Scientist: The starting design is a 91-residue minibinder against the Ragulator complex protein LAMTOR5 homolog from Homosclerophorida.

Target: MEKELERQLDETMSQSGVVGLVCADSKGLCLGARGNGTAYAAAHITTLANKGRELAPYGSDPVIILESPGCNVLIKQQGGITLAVNKIP

Starting binder: KKKILKLIIIGKDFRIIITFYNDDDNDVVFKLLFRGGNRIYDISGKASDFLNKDVKEYFDIDDDKLKILKELIEFFLDADGYYLEIDFDDD

Backbone model:
């Protein structure tokens, strides 16, 4: 499990434009971080993902995008795991 | 200098876009566009007004959804942007 997660995080970091990532469990604890991603963000991305699901219609699995002038953050939650990917736009 | 942060929540048949920026008095202002099912909301105003005043007169929204929207706005106001801003170059 842990080796497979680390491999997937490394694969994600190799994608074009990706400069960082943070992965968190269902309690908002950091499972891993890369690049400019920080463990401090783990609780925040989990909170955002949870609130986004509560706003979404029943049965939706929303994608959350934070857009700013120098970086976009894409947040997705699957199976209680929240992943935030920092990308150059 | 204004900071602009856009929060986009996208799902199947569902989209919310919230844009946060500072006005001339440096107050946080938001613009919210909600499209989902048969519901469309297009709302804007100062975040402090939204949080501190009874806003149900202005839009017909489920109380549970309104609570979550207020929590999101509070989240961004309290965050000061740093934890998600990851040292962006915002010159």
């Amino acid at each position: 499990m842990e080796k497979e997660l680390e491999r997937q995080l490394d694969e994600t970091m190799s994608q074009s434009g990706v400069v960082g990532l943070v992965c968190a469990d269902s309690k908002g604890l950091c499972l891993g971080a890369r690049g400019n991603g920080t463990a401090y963000a783990a609780a925040h991305i989990t909170t955002l993902a949870n609130k986004g699901r509560e706003l979404a219609p029943y049965g939706s699995d929303p994608v959350i995008i934070l857009e700013s002038p120098g970086c976009n953050v894409l947040i997705k939650q699957q199976g209680g795991i929240t992943l935030a990917v920092n990308k150059i736009p | 200098k204004k900071k602009i942060l856009k929060l986009i929540i996208i799902g199947k048949d569902f989209r919310i876009i919230i844009t946060f920026y500072n006005d001339d008095d440096n107050d946080v202002v938001f613009k919210l566009l909600f499209r989902g099912g048969n519901r469309i909301y297009d709302i804007s105003g100062k975040a402090s007004d939204f949080l501190n005043k009874d806003v149900k007169e202005y839009f017909d929204i489920d109380d549970d959804k309104l609570k979550i929207l207020k929590e999101l706005i509070e989240f961004f106001l309290d965050a000061d942007g740093y934890y998600l801003e990851i040292d962006f170059d915002d010159d």

How does it sit?

Colleague: Every structure and effect here comes from computational prediction, with nothing measured in a lab. The binder's first strand pairs with a target strand, making backbone hydrogen bonds from Lys6, Ile8 and Ile10 to target Glu67, Ile65 and Val63. Binder Phe14 rests on target Leu55, Ala56 and Pro57, while the binder's third helix lies along the target helix bearing His44, Leu48, Lys51 and Leu55.

Scientist: The first mutant has I9L and D89Y. Binder Ile9 sits against target Gly52, Pro62 and Ile64, and Asp89 grazes target Gly70. What happens?

Colleague: The pair is predicted to be harmless but no help, so the starting design remains the running best. Leu9 keeps target Gly52 and Ile64 but misses Pro62, and Tyr89 only brushes target Pro69. A similarly sized hydrophobic residue seems acceptable at position 9.

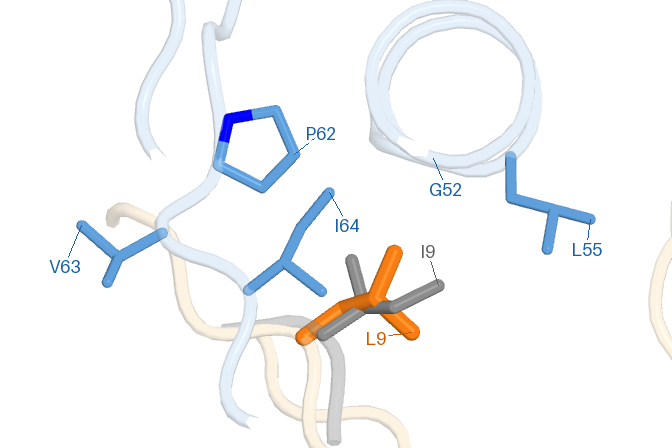
I9L, with the old side chain gray, the new one orange, and target Gly52, Leu55, Pro62, Val63 and Ile64 blue. The close-ups each come from a single predicted structure, whose polar contacts are dashed; the text counts only contacts that most of the models share.

Scientist: What about I9S at that same spot, with I68R? Binder Ile68, in the third helix, touches target Lys51, Glu54 and Leu55.

Colleague: The predicted effect is strongly negative, and neither edit is kept. The binder cannot be placed reliably, so its new contacts are unknown. Serine may leave a hydrophobic patch unfilled, though arginine could contribute too.

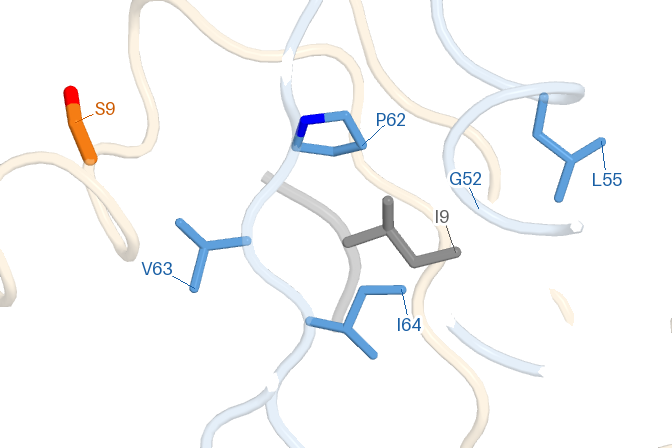
I9S laid onto the earlier design's pose, near target Gly52, Pro62 and Ile64.

Scientist: Suppose Ile68 changes through I68Q instead, alongside K70Q. Binder Lys70 has no lasting contact with the target.

Colleague: The modelled interaction gets stronger, and this becomes the running best. Gln68 touches target Leu55, and Gln70 stays off the interface. Binder Phe75 gains target Lys51, while binder Glu71 loses its salt bridge to that lysine and nears the like-charged target Glu54. A neutral polar residue may suit the charged rim around position 68, but this mutant cannot separate the edits.

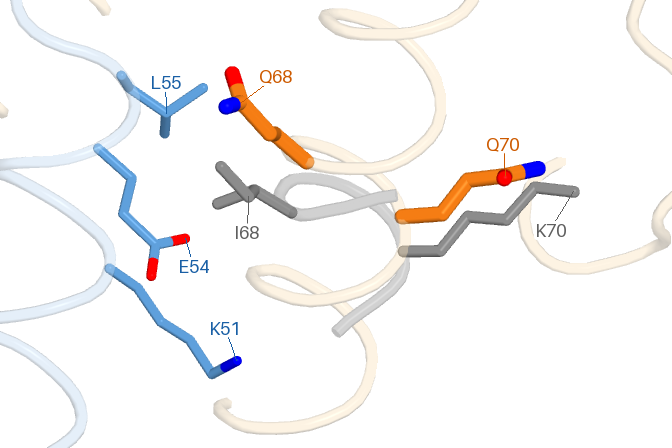
I68Q and K70Q, with target Lys51, Glu54 and Leu55.

Scientist: On that background, take I9S with K65V. Binder Ile9 still meets target Gly52, Pro62 and Ile64, and Lys65 hydrogen-bonds to the backbone of target Leu55.

Colleague: This is predicted to be very harmful, so the running best stands. No trustworthy placement emerges. Valine's side chain cannot make lysine's hydrogen bond, but both unplaceable mutants share Ser9, which suggests that position needs hydrophobic bulk.

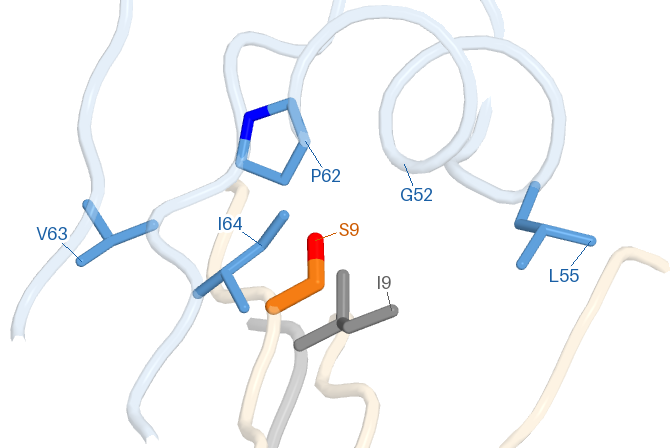
I9S, with target Gly52, Leu55, Pro62 and Ile64.

Scientist: How do L7F and F76M fare? Binder Leu7 and Phe76 both lean on target Leu66.

Colleague: The modelled interaction gets weaker, and both are dropped. Phe7 and Met76 keep target Leu66 and add Leu48, with Phe7 also reaching Ile64. However, binder Phe14 and Leu72 lose target Leu55, so repacking one patch may disturb its neighbour.

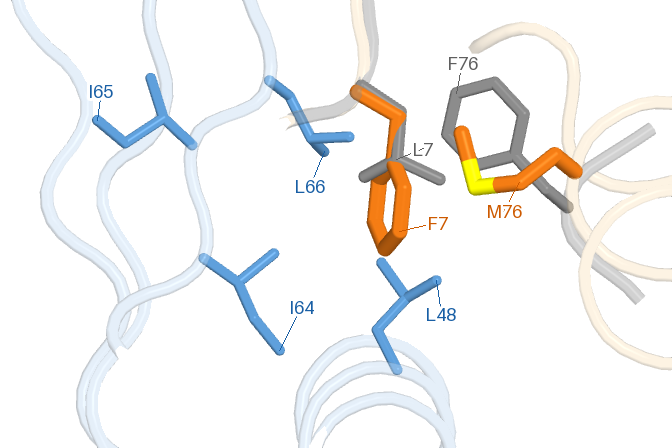
L7F and F76M, with target Leu48, Ile64, Ile65 and Leu66.

Scientist: And K12F with F14M? Binder Lys12, in a loop, skims target Tyr58 and Ser60, while Phe14 covers target Leu55, Ala56 and Pro57.

Colleague: There is a large negative predicted effect, so the running best is unchanged. Met14 keeps the same partners, and Phe12 just grazes target Ser60. Binder Leu84 loses target Val73, but the contacts hardly explain so large a drop.

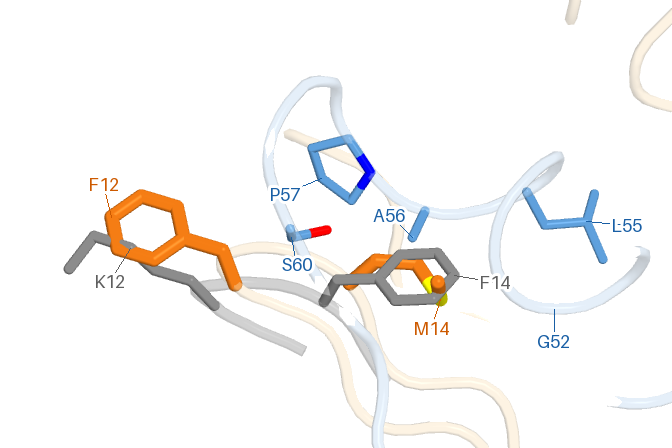
F14M and K12F, with target Leu55, Ala56, Pro57 and Ser60.

Scientist: What if F14M comes with E71N? Binder Glu71 lies near the negative charge of target Glu54.

Colleague: The predicted effect is neutral, and neither is carried forward. Met14 again covers target Leu55, Ala56 and Pro57. Asn71 brushes target Lys51, and the like-charge pairing disappears without a net gain. This points toward Phe12 as the earlier problem, unless Asn71 offsets a cost of methionine.

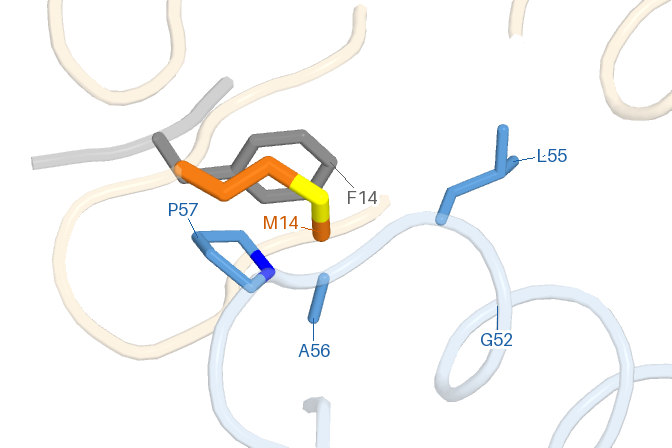
F14M, with target Gly52, Leu55, Ala56 and Pro57.

Scientist: Next are the loop edits Y82N and Y83V. Binder Tyr82 lies against target Tyr40, and Tyr83 against target Ala41 and His44.

Colleague: Together they are predicted to be helpful, giving a new running best. Neither new residue holds a steady target contact, but binder Phe88 reaches target Ala41, and Asp89 hydrogen-bonds to target Asn36. Shedding the bulky rings may let the loop settle differently, though either edit could be responsible.

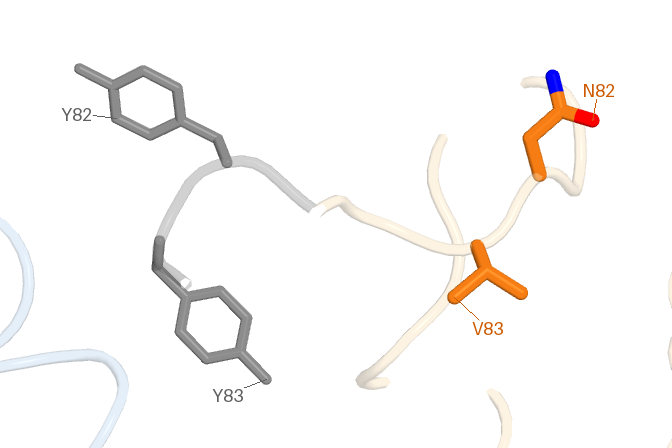
Y83V and Y82N, with the old binder laid onto the new pose and no target residue close enough to draw.

Scientist: Consider I10K with Q68I. Binder Ile10 pairs through its backbone with target Val63, and Gln68 touches target Leu55.

Colleague: The predicted effect is negative, so both are left behind. Lys10 preserves the backbone bond, and Ile68 spreads across target Lys51, Glu54 and Leu55, while binder Phe75 loses target Lys51. The cost might come from losing polarity at 68, or from lysine's weaker preference for strands.

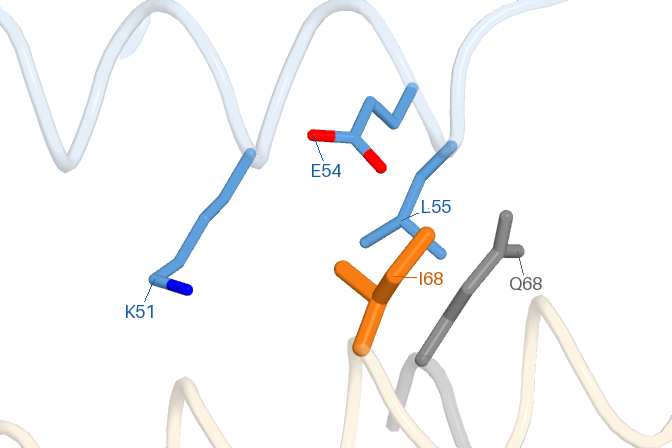
Q68I, with target Lys51, Glu54 and Leu55.

Scientist: What do L7M and F75S do? Binder Leu7 contacts target Leu66, and Phe75 lies across target Thr47, Leu48 and Lys51.

Colleague: They weaken the modelled interaction and are not kept. Met7 reaches target Leu48, Ile64 and Leu66, but Ser75 scarcely meets the ring's former partners. Losing that broad nonpolar cover is a plausible cause, although replacing Leu7 may also matter.

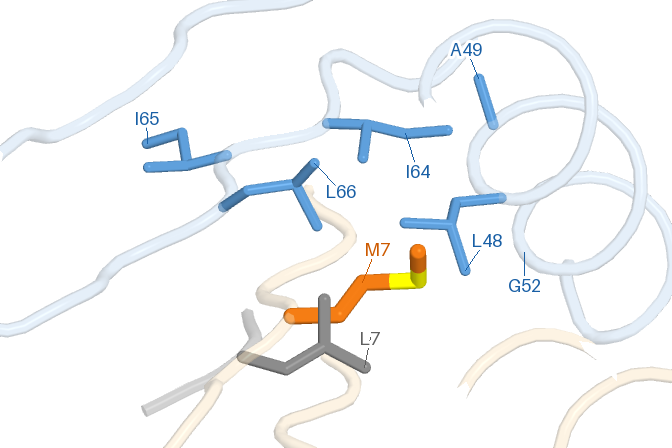
L7M, with target Leu48, Gly52, Ile64 and Leu66.

Scientist: Then I10L with K12F? Binder Ile10 has its backbone bond to target Val63, and Lys12 now has one to target Ser60.

Colleague: This mutant is predicted to be harmful, and the running best holds. Both bonds survive, and Phe12 even adds contact with target Tyr58, so the contacts offer no explanation. Phe12 recurs in mutants with negative predictions, making it suspect without isolating it.

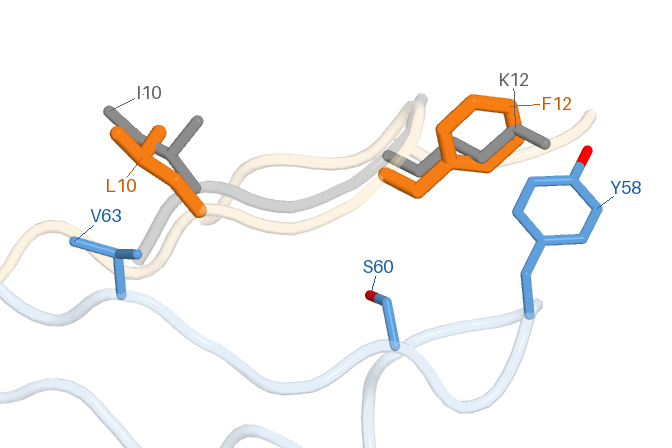
I10L and K12F, with target Tyr58, Ser60 and Val63.

Scientist: How about K12P alone, at that same link to target Ser60?

Colleague: The modelled interaction is about unchanged, and Lys12 stays. Pro12 rests against target Ser60 without the hydrogen bond, while binder Asp13 gains one to the backbone of target Tyr58. The loop seems able to trade contacts and manage without lysine's charge.

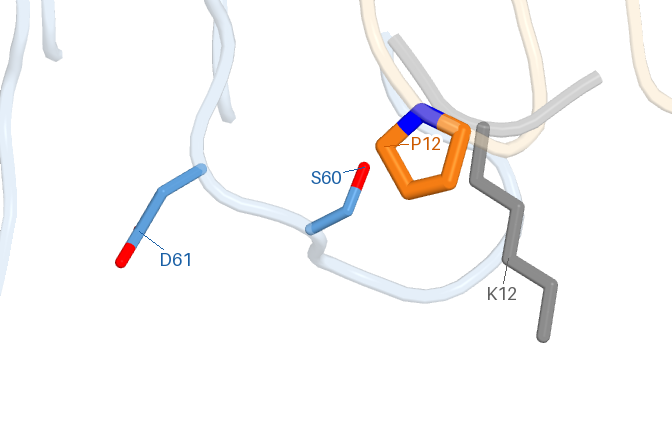
K12P, with target Ser60 and Asp61.

Scientist: And I8L? Binder Ile8 pairs backbone to backbone with target Ile65.

Colleague: It is predicted to be harmless, with no gain to carry forward. Leu8 keeps the pairing, probably because main-chain bonds tolerate such a similar side chain. Binder Asp89 loses target Asn36, as it does with K12P, so that contact looks dispensable.

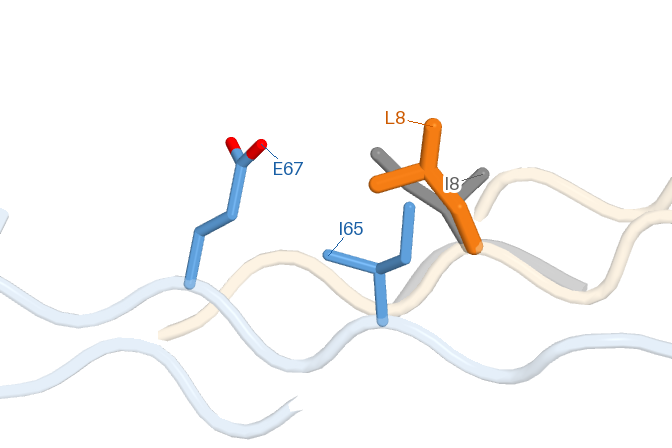
I8L, with target Ile65 and Glu67.

Scientist: What happens with D80K? Binder Asp80, in the third helix, has no stable partner on the target.

Colleague: The predicted effect is positive, and this mutant becomes the running best. Lys80 has no stable partner either. Elsewhere, binder Leu5 gains target Ser68 and Val83 gains target Tyr40 and Ala41, while some other contacts go. The benefit is presumably indirect, perhaps through overall charge or the position of the following loop.

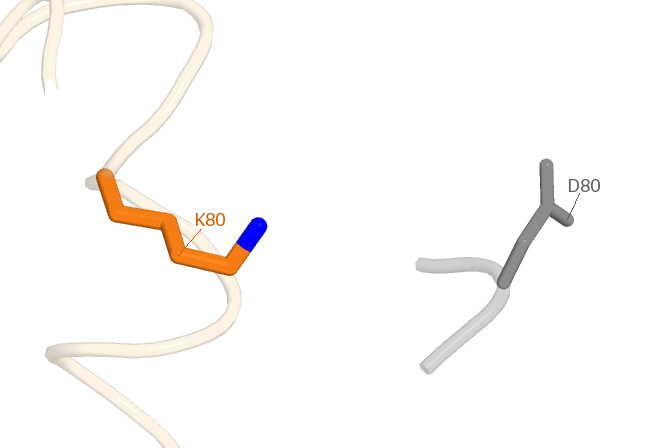
D80K, with the old binder laid onto the new pose and no target residue close enough to draw.

Scientist: Now take Q68V. Binder Gln68 currently sits against target Glu54 and Leu55.

Colleague: The modelled interaction gets much weaker, so glutamine stays. Val68 touches target Lys51, Glu54 and Leu55, but the binder shifts, losing Leu5's contact with target Ser68 and Lys12's bond to target Ser60. Valine is nonpolar and branches next to the backbone, which may suit neither this charged rim nor the binder's helix.

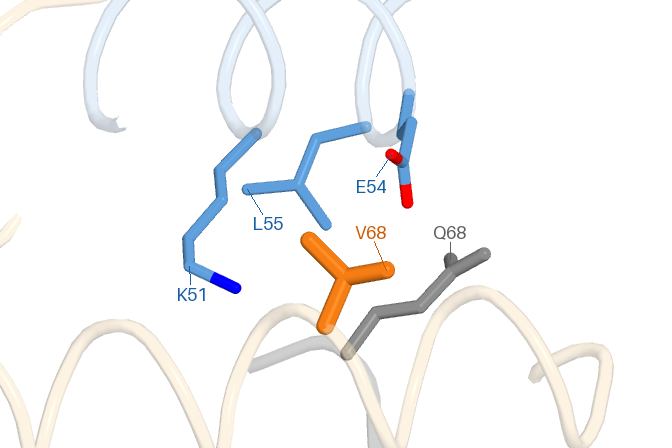
Q68V, with target Lys51, Glu54 and Leu55.

Scientist: And Q68I by itself, replacing that same glutamine beside target Glu54 and Leu55?

Colleague: It is predicted to be very harmful and is not adopted. Ile68 keeps both partners, but binder Lys12 loses its bond to target Ser60, and Phe75 loses target Lys51. Isoleucine shares valine's branching and lack of polarity, so the same reasoning may apply. This isolates glutamine's predicted advantage on this background.

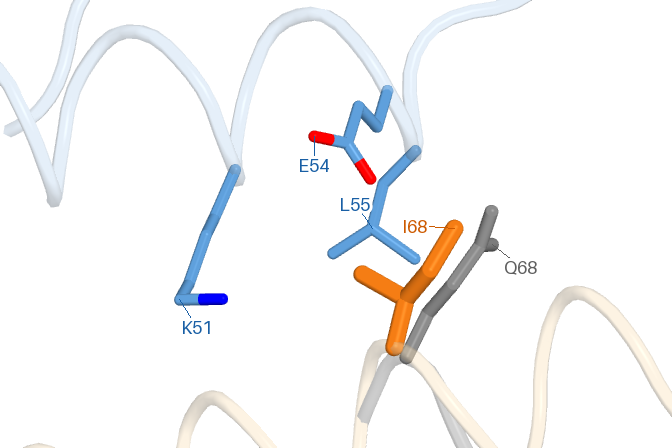
Q68I, with target Lys51, Glu54 and Leu55.

Scientist: Which design is best overall?

Colleague: The one carrying I68Q, K70Q, D80K, Y82N and Y83V. Its modelled interaction is much stronger than the starting design's, and its interface is confidently predicted.

Final binder: KKKILKLIIIGKDFRIIITFYNDDDNDVVFKLLFRGGNRIYDISGKASDFLNKDVKEYFDIDDDKLKQLQELIEFFLDAKGNVLEIDFDDD

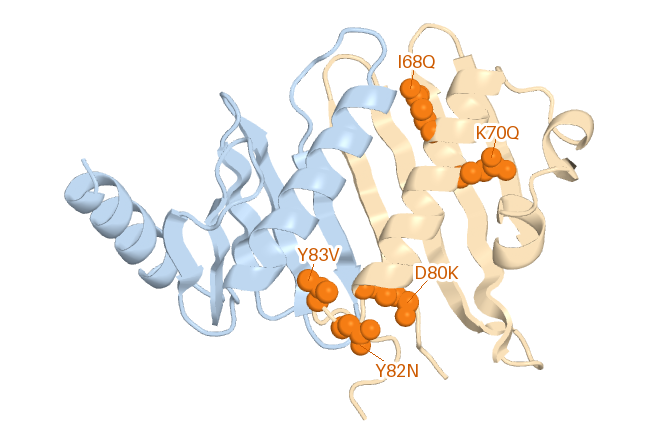
The whole final complex, with the target pale blue, the binder pale orange, and side chains that differ from the start as orange spheres.

Scientist: So what does this target want from a binder?

Colleague: The predictions favor a strand whose positions 6, 8 and 10 pair with target Glu67, Ile65 and Val63, backed by hydrophobic side chains. These include binder Leu7 and Phe76 on target Leu66, isoleucine or leucine at 9 against target Gly52 and Ile64, phenylalanine or perhaps methionine at 14 over target Leu55 to Pro57, and Phe75 across the target helix.

At the rim, they favor binder Gln68 beside target Glu54 and Leu55. Away from direct contact, they prefer lysine to aspartate at 80, and in the following loop the smaller Asn82 and Val83 as a pair.

They argue most clearly against valine or isoleucine at 68. Serine at 9 or 75, phenylalanine at 12, and the replacements tried at 7 and 76 also look unfavorable, though each appears only alongside another edit. Extra hydrophobic contact alone does not ensure a stronger predicted interaction.